# Fitting a nanobody to a helical site on Babesia prefoldin subunit 6

How does a binder grip a helical surface where greasy methionines and leucines lie among charged glutamates? It has to cover the nonpolar patches while leaving the polar groups with water or a partner. That is the problem posed by this site on prefoldin subunit 6 from Babesia.

Target sequence: MEALVVEVNALRQQYRDVAAAHSQLLTQQNECTTELEILEDDAKIYKSTGPILTTQSKSDAMMTITKRMEYIAAELEKKSDAMTSLQKSIEDKCRKLDASSAQQNIARSN

Starting nanobody: QVQLQESGGGLVQAGGSLRLSCAASGSNFSIIMMGWYRQAPGKQRELVAAIFSSGPTSYANSVKGRFTISRDNAANTVYLQMNSLKPEDTAVYYCNVLADDDSSGFTRYWGQGTQVTVSS

A model of the two together, with the target as the first chain:
């Protein structure tokens, strides 16, 4: 009983850690989406004082951003799958706790 | 070179569903990514969803959980299943394909756009 509570709390912490990583990946995805949109905008971003964006440089940048987006998409899927699995495990163990505590309250330690 | 043919738009009530499709045809190209952008009146165009030929998918936060992108590799066709539609989803939806074209290198192709209108 007490071991099951400790186990549930550990799973909840793992869930929070994965959710935080997932949130960071979403931010990176939005940044990539914005960068790609800027490259495609007809209002071109030419820097007269820095590196000049050429047609080949634009193509290289699009390829680089696309590869990064592909990586982030794969990581998001992994984190989402982990969150779903952790949530299911937490739900299953919480059901065991509820069944065991039909007669008594269980101390809630977090 | 790549040609895109879009279909599936229309008018739907809020809470309803639509399915968009876009078929890519042509010769001497390899598809890297297929996806959908949308543009509402008076707003900037935004990425809605993308699917990479290696399998991973990407979604805008505003559509995650409601829209599903998929592809038929044999037909070079991408689909967007749009569920639980909201008036905010009203826009012209554009198919977008990034391809490695033997003659042009990495090149993006755009569809003509299909209107999606969600009434309240």
């Amino acid at each position: 009983m007490e071991a099951l509570v400790v186990e549930v709390n550990a799973l909840r912490q793992q869930y929070r850690d994965v959710a935080a990583a997932h949130s960071q990946l979403l931010t990176q995805q939005n940044e990539c989406t914005t960068e790609l949109e800027i490259l495609e905008d007809d209002a071109k971003i030419y820097k007269s004082t820095g590196p000049i964006l050429t047609t080949q440089s634009k193509s290289d940048a699009m390829m680089t951003i696309t590869k990064r987006m592909e990586y982030i998409a794969a990581e998001l899927e992994k984190k989402s799958d982990a969150m779903t699995s952790l949530q299911k495990s937490i739900e299953d163990k919480c059901r065991k706790l509820d069944a065991s505590s039909a007669q008594q309250n269980i101390a809630r330690s977090n | 070179q790549v040609q895109l043919q879009e279909s599936g738009g229309g008018l739907v009530q809020a809470g309803g569903s639509l399915r968009l499709s876009c078929a890519a045809s042509g010769s001497n190209f390899s598809i890297i990514m297929m996806g959908w952008y949308r543009q509402a009146p008076g707003k900037q165009r935004e990425l809605v969803a993308a699917i990479f030929s290696s399998g991973p998918t990407s979604y805008a936060n505003s559509v995650k959980g409601r829209f599903t992108i998929s592809r038929d590799n044999a037909a070079n066709t991408v689909y967007l299943q749009m569920n639980s539609l909201k008036p905010e989803d009203t826009a012209v939806y554009y198919c977008n394909v990034l391809a490695d074209d033997d003659s042009s290198g990495f090149t993006r192709y755009w569809g003509q756009g299909t209107q999606v209108t969600v009434s309240s």

All structures and binding outcomes here are computed with a model, not measured. Numbering is sequential along each chain and follows no antibody scheme. Each variant is built from, and compared with, the best design so far, called the parent sequence.

## Pro56Ile/Phe106Val

What happens when two binder rings become branched side chains?

Prediction: Pro56Ile/Phe106Val ranks far better and becomes the parent sequence. In CDR2, Pro56 lay against target Ala73 and Ala74, whereas Ile56 meets Glu70 and Ala73. In CDR3, Phe106 rested on target Met63, whereas Val106 contacts Ser59 and forms a backbone hydrogen bond to it.

Binder Ile32 and Met33 gain contacts with target Met63 and Thr66, respectively. Target Glu77 trades hydrogen bonds with binder Thr57 for a salt bridge with binder Lys64. The interface seems to resettle, and neither edit can be credited alone.

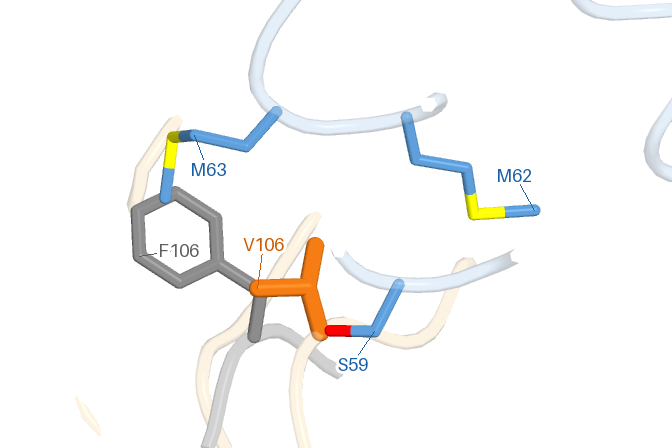
Phe106Val near target Ser59, Met62 and Met63, with the old side chain gray, the new one orange and target residues blue. Here and below, any dashes link polar atoms that lie close in one sampled model; a bond that most other predictions lack is treated as absent in the text.

## Ile32Leu/Ser54Leu

Does leucine suit these CDR1 and CDR2 positions?

Prediction: Ile32Leu/Ser54Leu is strongly disfavored by the calculation. In the parent sequence, Ile32 touches target Met63 and Ser54 hydrogen-bonds to target Glu70. The variant has no reliable pose, but leucine lacks a hydroxyl, so losing that bond may contribute.

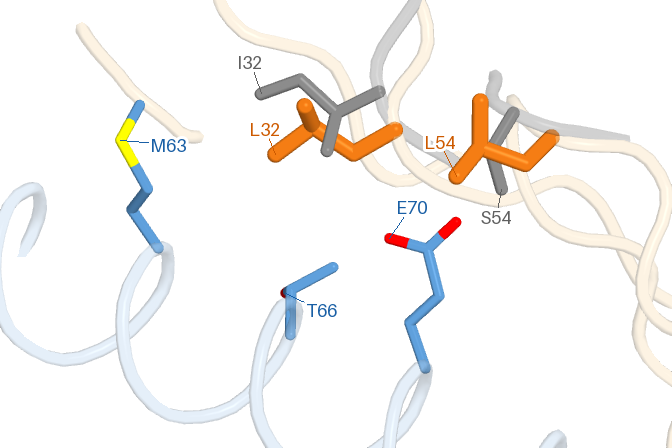
Ile32Leu/Ser54Leu with target Met63, Thr66 and Glu70.

## Ser104His/Val106Thr

What if CDR3 takes a histidine and a threonine?

Prediction: By the model, Ser104His/Val106Thr is much less likely to bind. Ser104 only grazed target Thr55, while Val106 sat against target Ser59. Threonine makes a valine-shaped side chain polar, a possible cost, but the new contacts are uncertain.

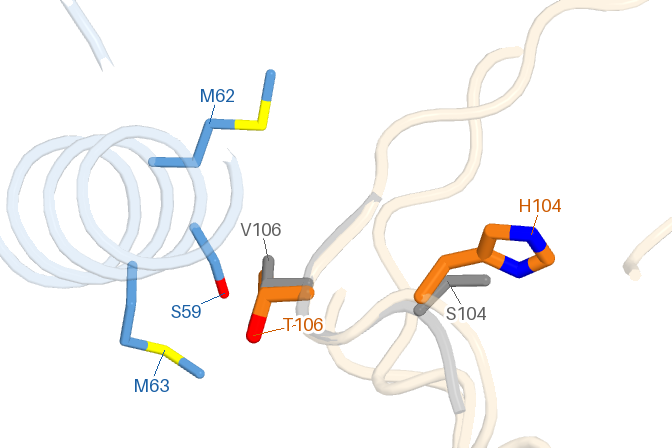
Ser104His/Val106Thr overlaid on the parent pose, with target Ser59, Met62 and Met63.

## Phe52Val/Ile56Phe

Can the phenyl ring move along CDR2?

Prediction: Phe52Val/Ile56Phe ranks far worse. Phe52 spanned target Thr66, Met69 and Glu70, with Ile56 alongside on Glu70 and Ala73. The model cannot place the variant confidently, though valine plausibly covers too little of that patch.

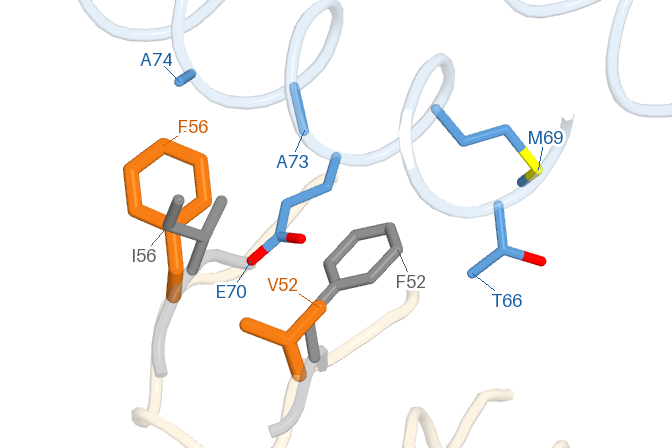
Phe52Val/Ile56Phe overlaid on the parent pose, with target Thr66, Met69, Glu70 and Ala73.

## Ile32Tyr

How does an aromatic side chain fare here in CDR1?

Prediction: The calculation strongly disfavors Ile32Tyr. Both side chains contact target Met63, so the contacts do not explain the drop.

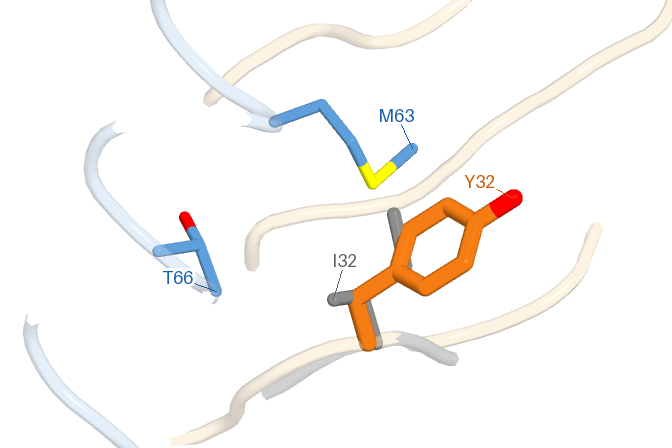
Ile32Tyr beside target Met63 and Thr66.

## Met33Trp/Val106Ile

What does extra bulk in CDR1 and CDR3 do?

Prediction: Met33Trp/Val106Ile ranks much worse. Met33 touched target Thr66, whereas Trp33 reaches Leu36 and Met69. Ile106 keeps the backbone bond to target Ser59 and also lies against Met62 and Met63. Wider contact evidently need not mean a better fit, though the responsible edit is unknown.

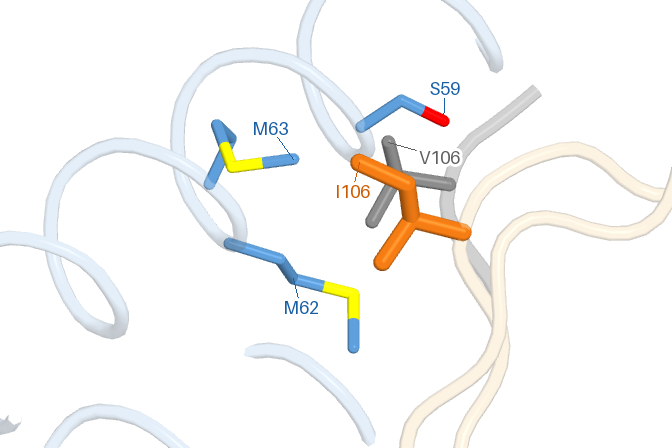
Val106Ile with target Ser59, Met62 and Met63.

## Met33His/Leu98Tyr

Can polar rings replace two nonpolar side chains?

Prediction: Met33His/Leu98Tyr is far less likely to bind, by the model. Met33 and CDR3's Leu98 both met target Thr66, and Leu98 also met Met62. Rigid polar rings may fit poorly there, but no dependable pose confirms this.

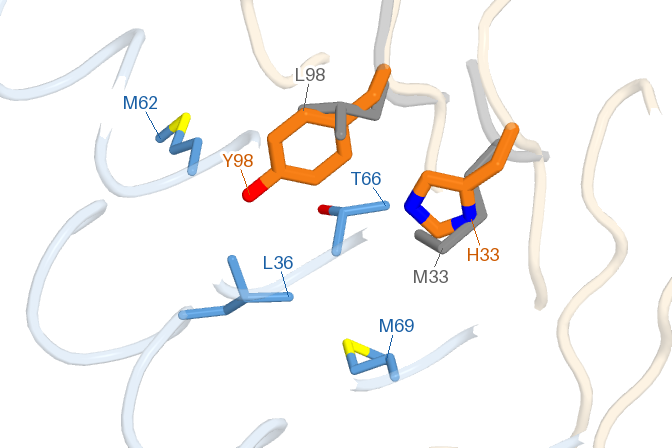
Met33His/Leu98Tyr overlaid on the parent pose, with target Leu36, Met62, Thr66 and Met69.

## Phe52Arg

Does a positive charge belong at this CDR2 position?

Prediction: Phe52Arg is heavily disfavored by the calculation. Arginine could in principle pair with target Glu70, yet no convincing pose emerges. The flat, nonpolar phenyl ring probably suits target Thr66, Met69 and the carbon stem of Glu70 better.

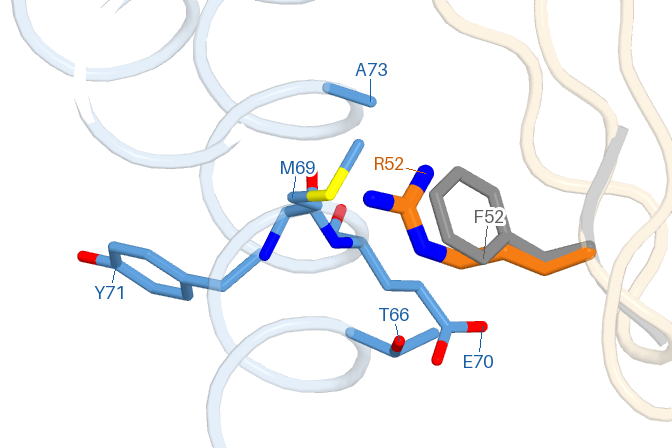
Phe52Arg overlaid on the parent pose, with target Thr66, Met69 and Glu70.

## Ile56Leu/Tyr59His

What follows from shifting a branch and changing a ring in CDR2?

Prediction: Ile56Leu/Tyr59His ranks worse. Leu56 retains target Glu70 and Ala73 and adds Ala74. Tyr59 brushed target Gln29, while His59 has no lasting contact. These small changes leave the cause unclear.

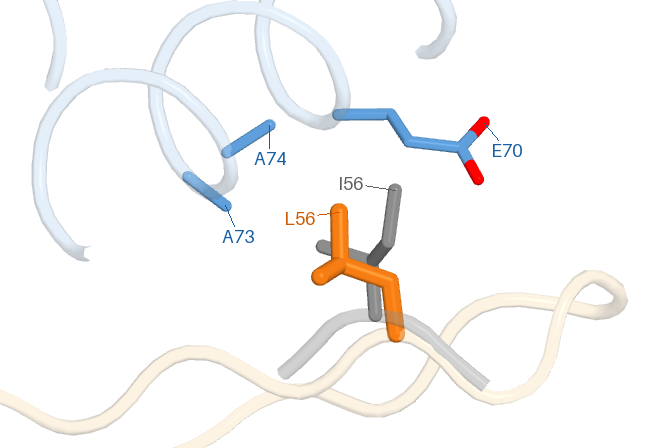
Ile56Leu beside target Glu70, Ala73 and Ala74.

## Ile32Leu/Phe52Ile

Are nonpolar side chains interchangeable here?

Prediction: The model makes Ile32Leu/Phe52Ile much less likely to bind. Ile32 met target Met63 and Phe52 covered target Thr66, Met69 and Glu70, but their replacements cannot be placed reliably. Both remain greasy, which suggests that shape matters too.

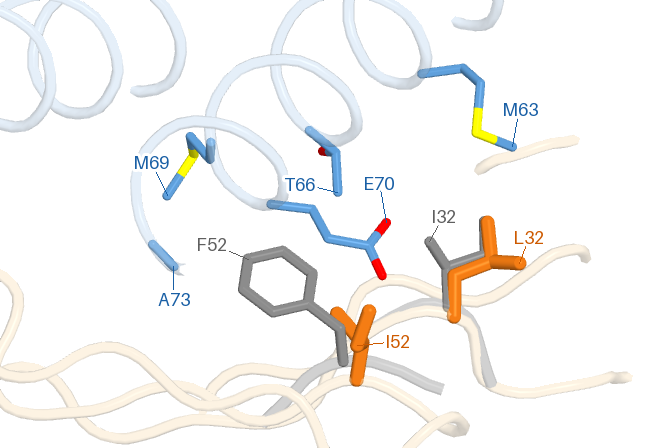
Ile32Leu/Phe52Ile overlaid on the parent pose, with target Met63, Thr66, Met69 and Glu70.

## Leu98Ile

Does the branch point of this CDR3 side chain matter?

Prediction: Leu98Ile is favored by the calculation and joins the parent sequence. Like leucine, Ile98 contacts target Met62 and Thr66. Binder Val106 gains target Met62, while binder Met33 and Asn61 lose their packing against target Thr66 and Leu26, respectively. Branching nearer the backbone may seat CDR3 more snugly.

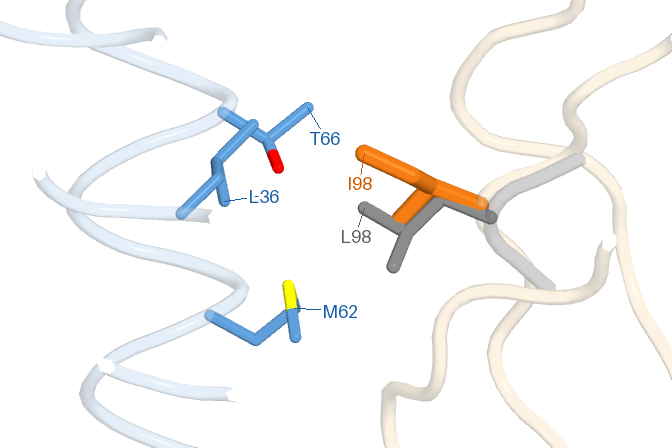
Leu98Ile with target Leu36, Met62 and Thr66.

## Phe52Tyr/Ile98Leu

What if the CDR2 ring gains a hydroxyl as leucine returns to CDR3?

Prediction: Phe52Tyr/Ile98Leu ranks worse. Tyr52 keeps phenylalanine's contacts, but Leu98 holds target Thr66 without Met62, and binder Val106 loses target Met63. Undoing the previous edit could explain the decline, so tyrosine's own effect is unresolved.

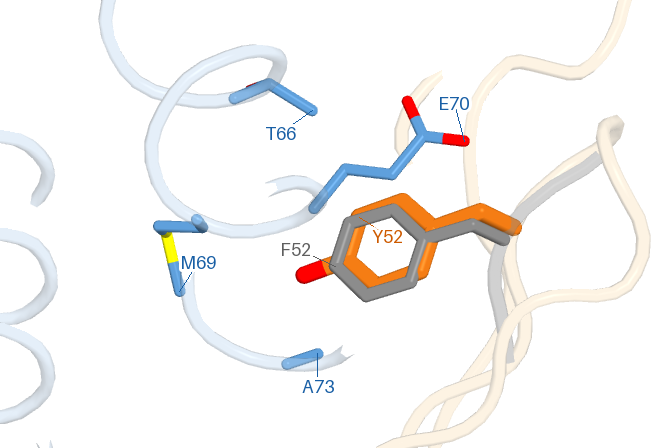
Phe52Tyr with target Thr66, Met69, Glu70 and Ala73.

## Ile56Val

What does trimming one carbon from CDR2 change?

Prediction: Ile56Val ranks about the same, and the parent sequence keeps isoleucine. Either side chain now reaches target Glu70, Ala73 and Ala74, so the extra carbon appears dispensable.

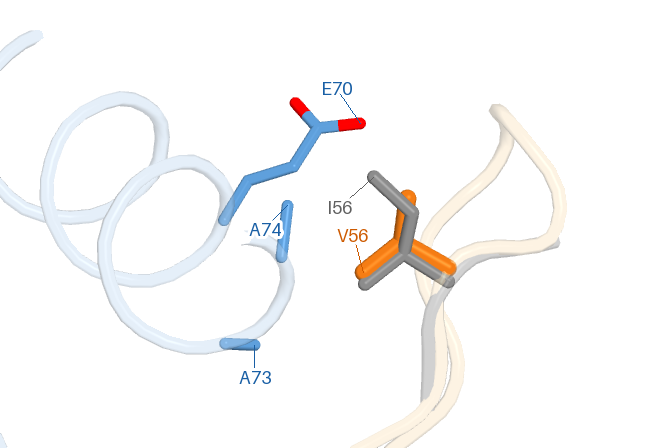
Ile56Val beside target Glu70, Ala73 and Ala74.

## Val106Tyr

How does CDR3 respond to a large ring?

Prediction: Val106Tyr leaves the ranking essentially unchanged and is not carried forward. Tyr106 preserves the backbone bond to target Ser59 and the contacts with Ser59, Met62 and Met63. Binder Arg108 gains a salt bridge to target Glu37, perhaps offsetting the contacts that binder Ile32 and Ile98 lose with target Met63 and Thr66.

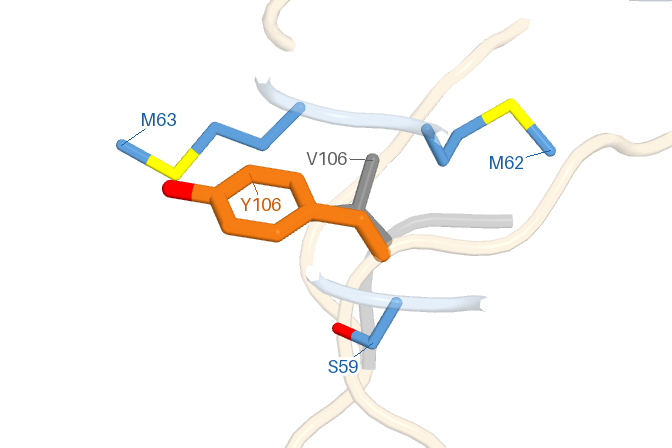
Val106Tyr with target Ser59, Met62 and Met63.

## Met33Trp/Ser54Asn

What comes of pairing tryptophan in CDR1 with an amide in CDR2?

Prediction: Met33Trp/Ser54Asn is strongly disfavored by the calculation. Met33 only skimmed target Thr66 and Met69, while Ser54 bonded to target Glu70. Asparagine can also donate a hydrogen bond, but with a different reach. Without a trustworthy pose, that difference and tryptophan's bulk are both possible causes.

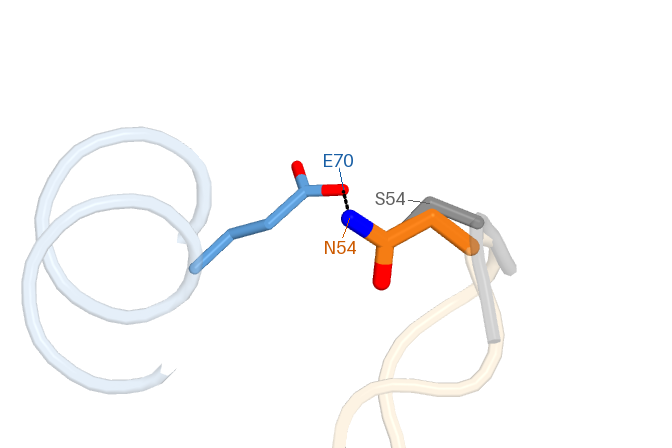
Ser54Asn beside target Glu70.

## Gly105Asn/Val106Asn

Do neighboring asparagines suit CDR3?

Prediction: Gly105Asn/Val106Asn ranks far worse. Gly105 lightly touched target Ser59, and Val106 covered Ser59, Met62 and Met63. The variant's placement is uncertain. The loop may need glycine's flexibility, or an amide may suit the methionines poorly.

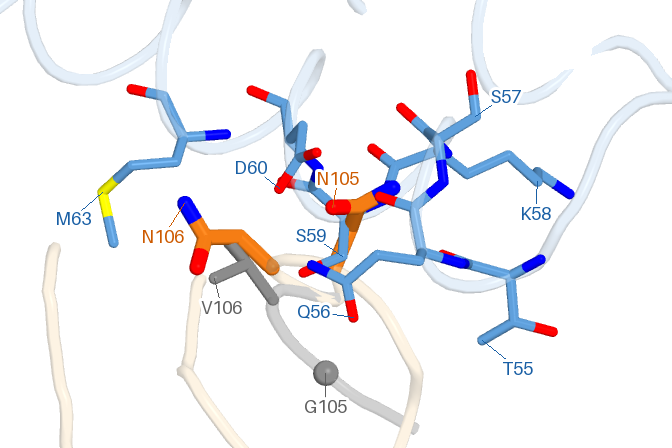
Gly105Asn/Val106Asn overlaid on the parent pose, with target Thr55 through Asp60 and Met63.

## Ser58Thr/Arg108Gln

What if CDR2 gains a methyl group and CDR3 gives up a charge?

Prediction: Ser58Thr/Arg108Gln is more likely to bind, by the model, and becomes the parent sequence. Thr58 keeps serine's hydrogen bond to target Gln29 and adds contact with Ala73, plausibly through its methyl. Gln108 replaces arginine's salt bridge to target Glu40 with a hydrogen bond, retaining Met62 but not Leu36.

In the binder framework, Arg45 gains a salt bridge to target Glu37, and Leu47 settles against target Gln29 and Thr33. The two edits' contributions cannot be separated.

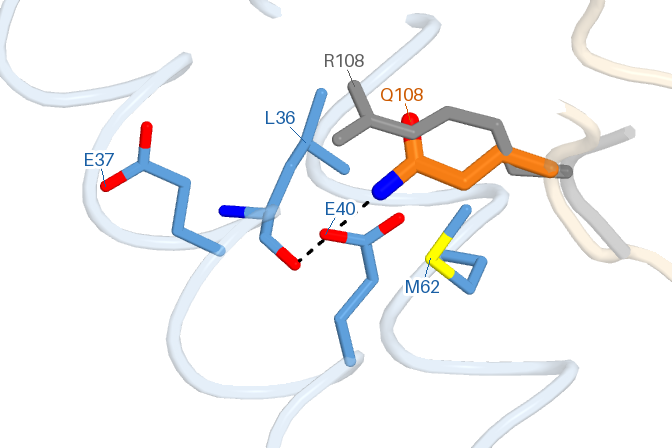
Arg108Gln with target Leu36, Glu37, Glu40 and Met62.

## Thr57Trp/Val106Met

How do larger side chains fare in CDR2 and CDR3?

Prediction: The calculation strongly disfavors Thr57Trp/Val106Met. Thr57 scarcely reached target Ala73, while Val106 lay against target Ser59, Met62 and Met63. No reliable pose is available to explain the loss.

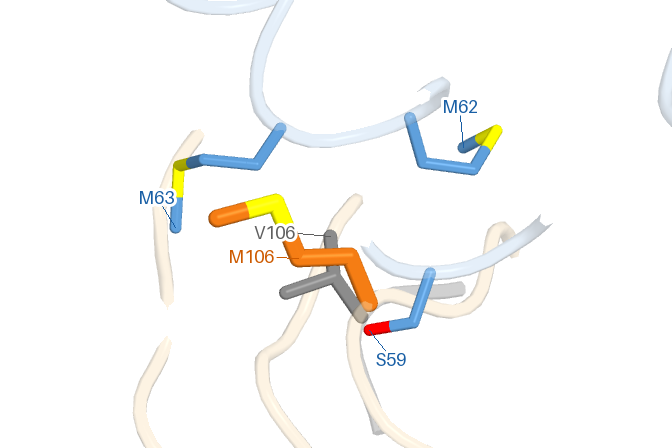
Val106Met overlaid on the parent pose, with target Ser59, Met62 and Met63.

## What does this target want from a binder?

The best design carries Pro56Ile/Ser58Thr/Leu98Ile/Phe106Val/Arg108Gln. It ranks far better than the start, and its interface is predicted with moderate confidence.

Final sequence: QVQLQESGGGLVQAGGSLRLSCAASGSNFSIIMMGWYRQAPGKQRELVAAIFSSGITTYANSVKGRFTISRDNAANTVYLQMNSLKPEDTAVYYCNVIADDDSSGVTQYWGQGTQVTVSS

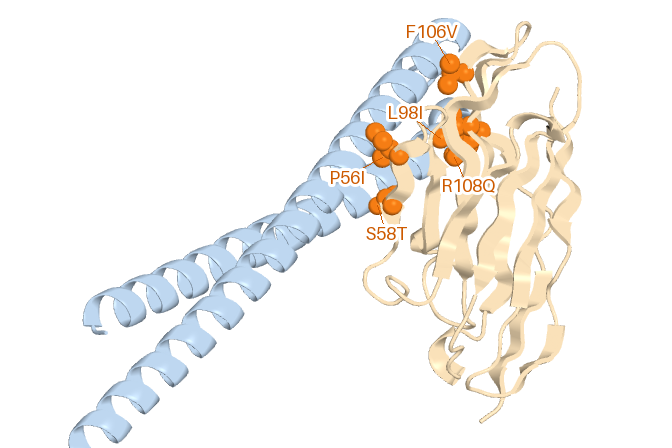
The whole final complex, with the target pale blue, the binder pale orange and side chains that differ from the start as orange spheres.

The predictions favor closely fitted nonpolar cover along the target helix from Met62 to Ala74. On the binder, that means isoleucine at 32 and 98, phenylalanine at 52, and isoleucine or valine at 56. Position 106 accepts valine or tyrosine, each keeping the backbone bond to target Ser59.

Around this core, they favor polar partners: binder Ser54 for target Glu70, Thr58 for Gln29, and Gln108 for Glu40. The framework also takes part, with binder Arg45 and Lys64 pairing with target Glu37 and Glu77, and binder Tyr37, Leu47, Asn61 and Trp110 lining the target from Leu26 to Glu40.

The clearest edits to avoid are Ile32Tyr and Phe52Arg. Rings at binder position 33, aliphatic residues at 52, and replacements for Ser54 also look risky in the predictions, though that evidence comes only from paired edits.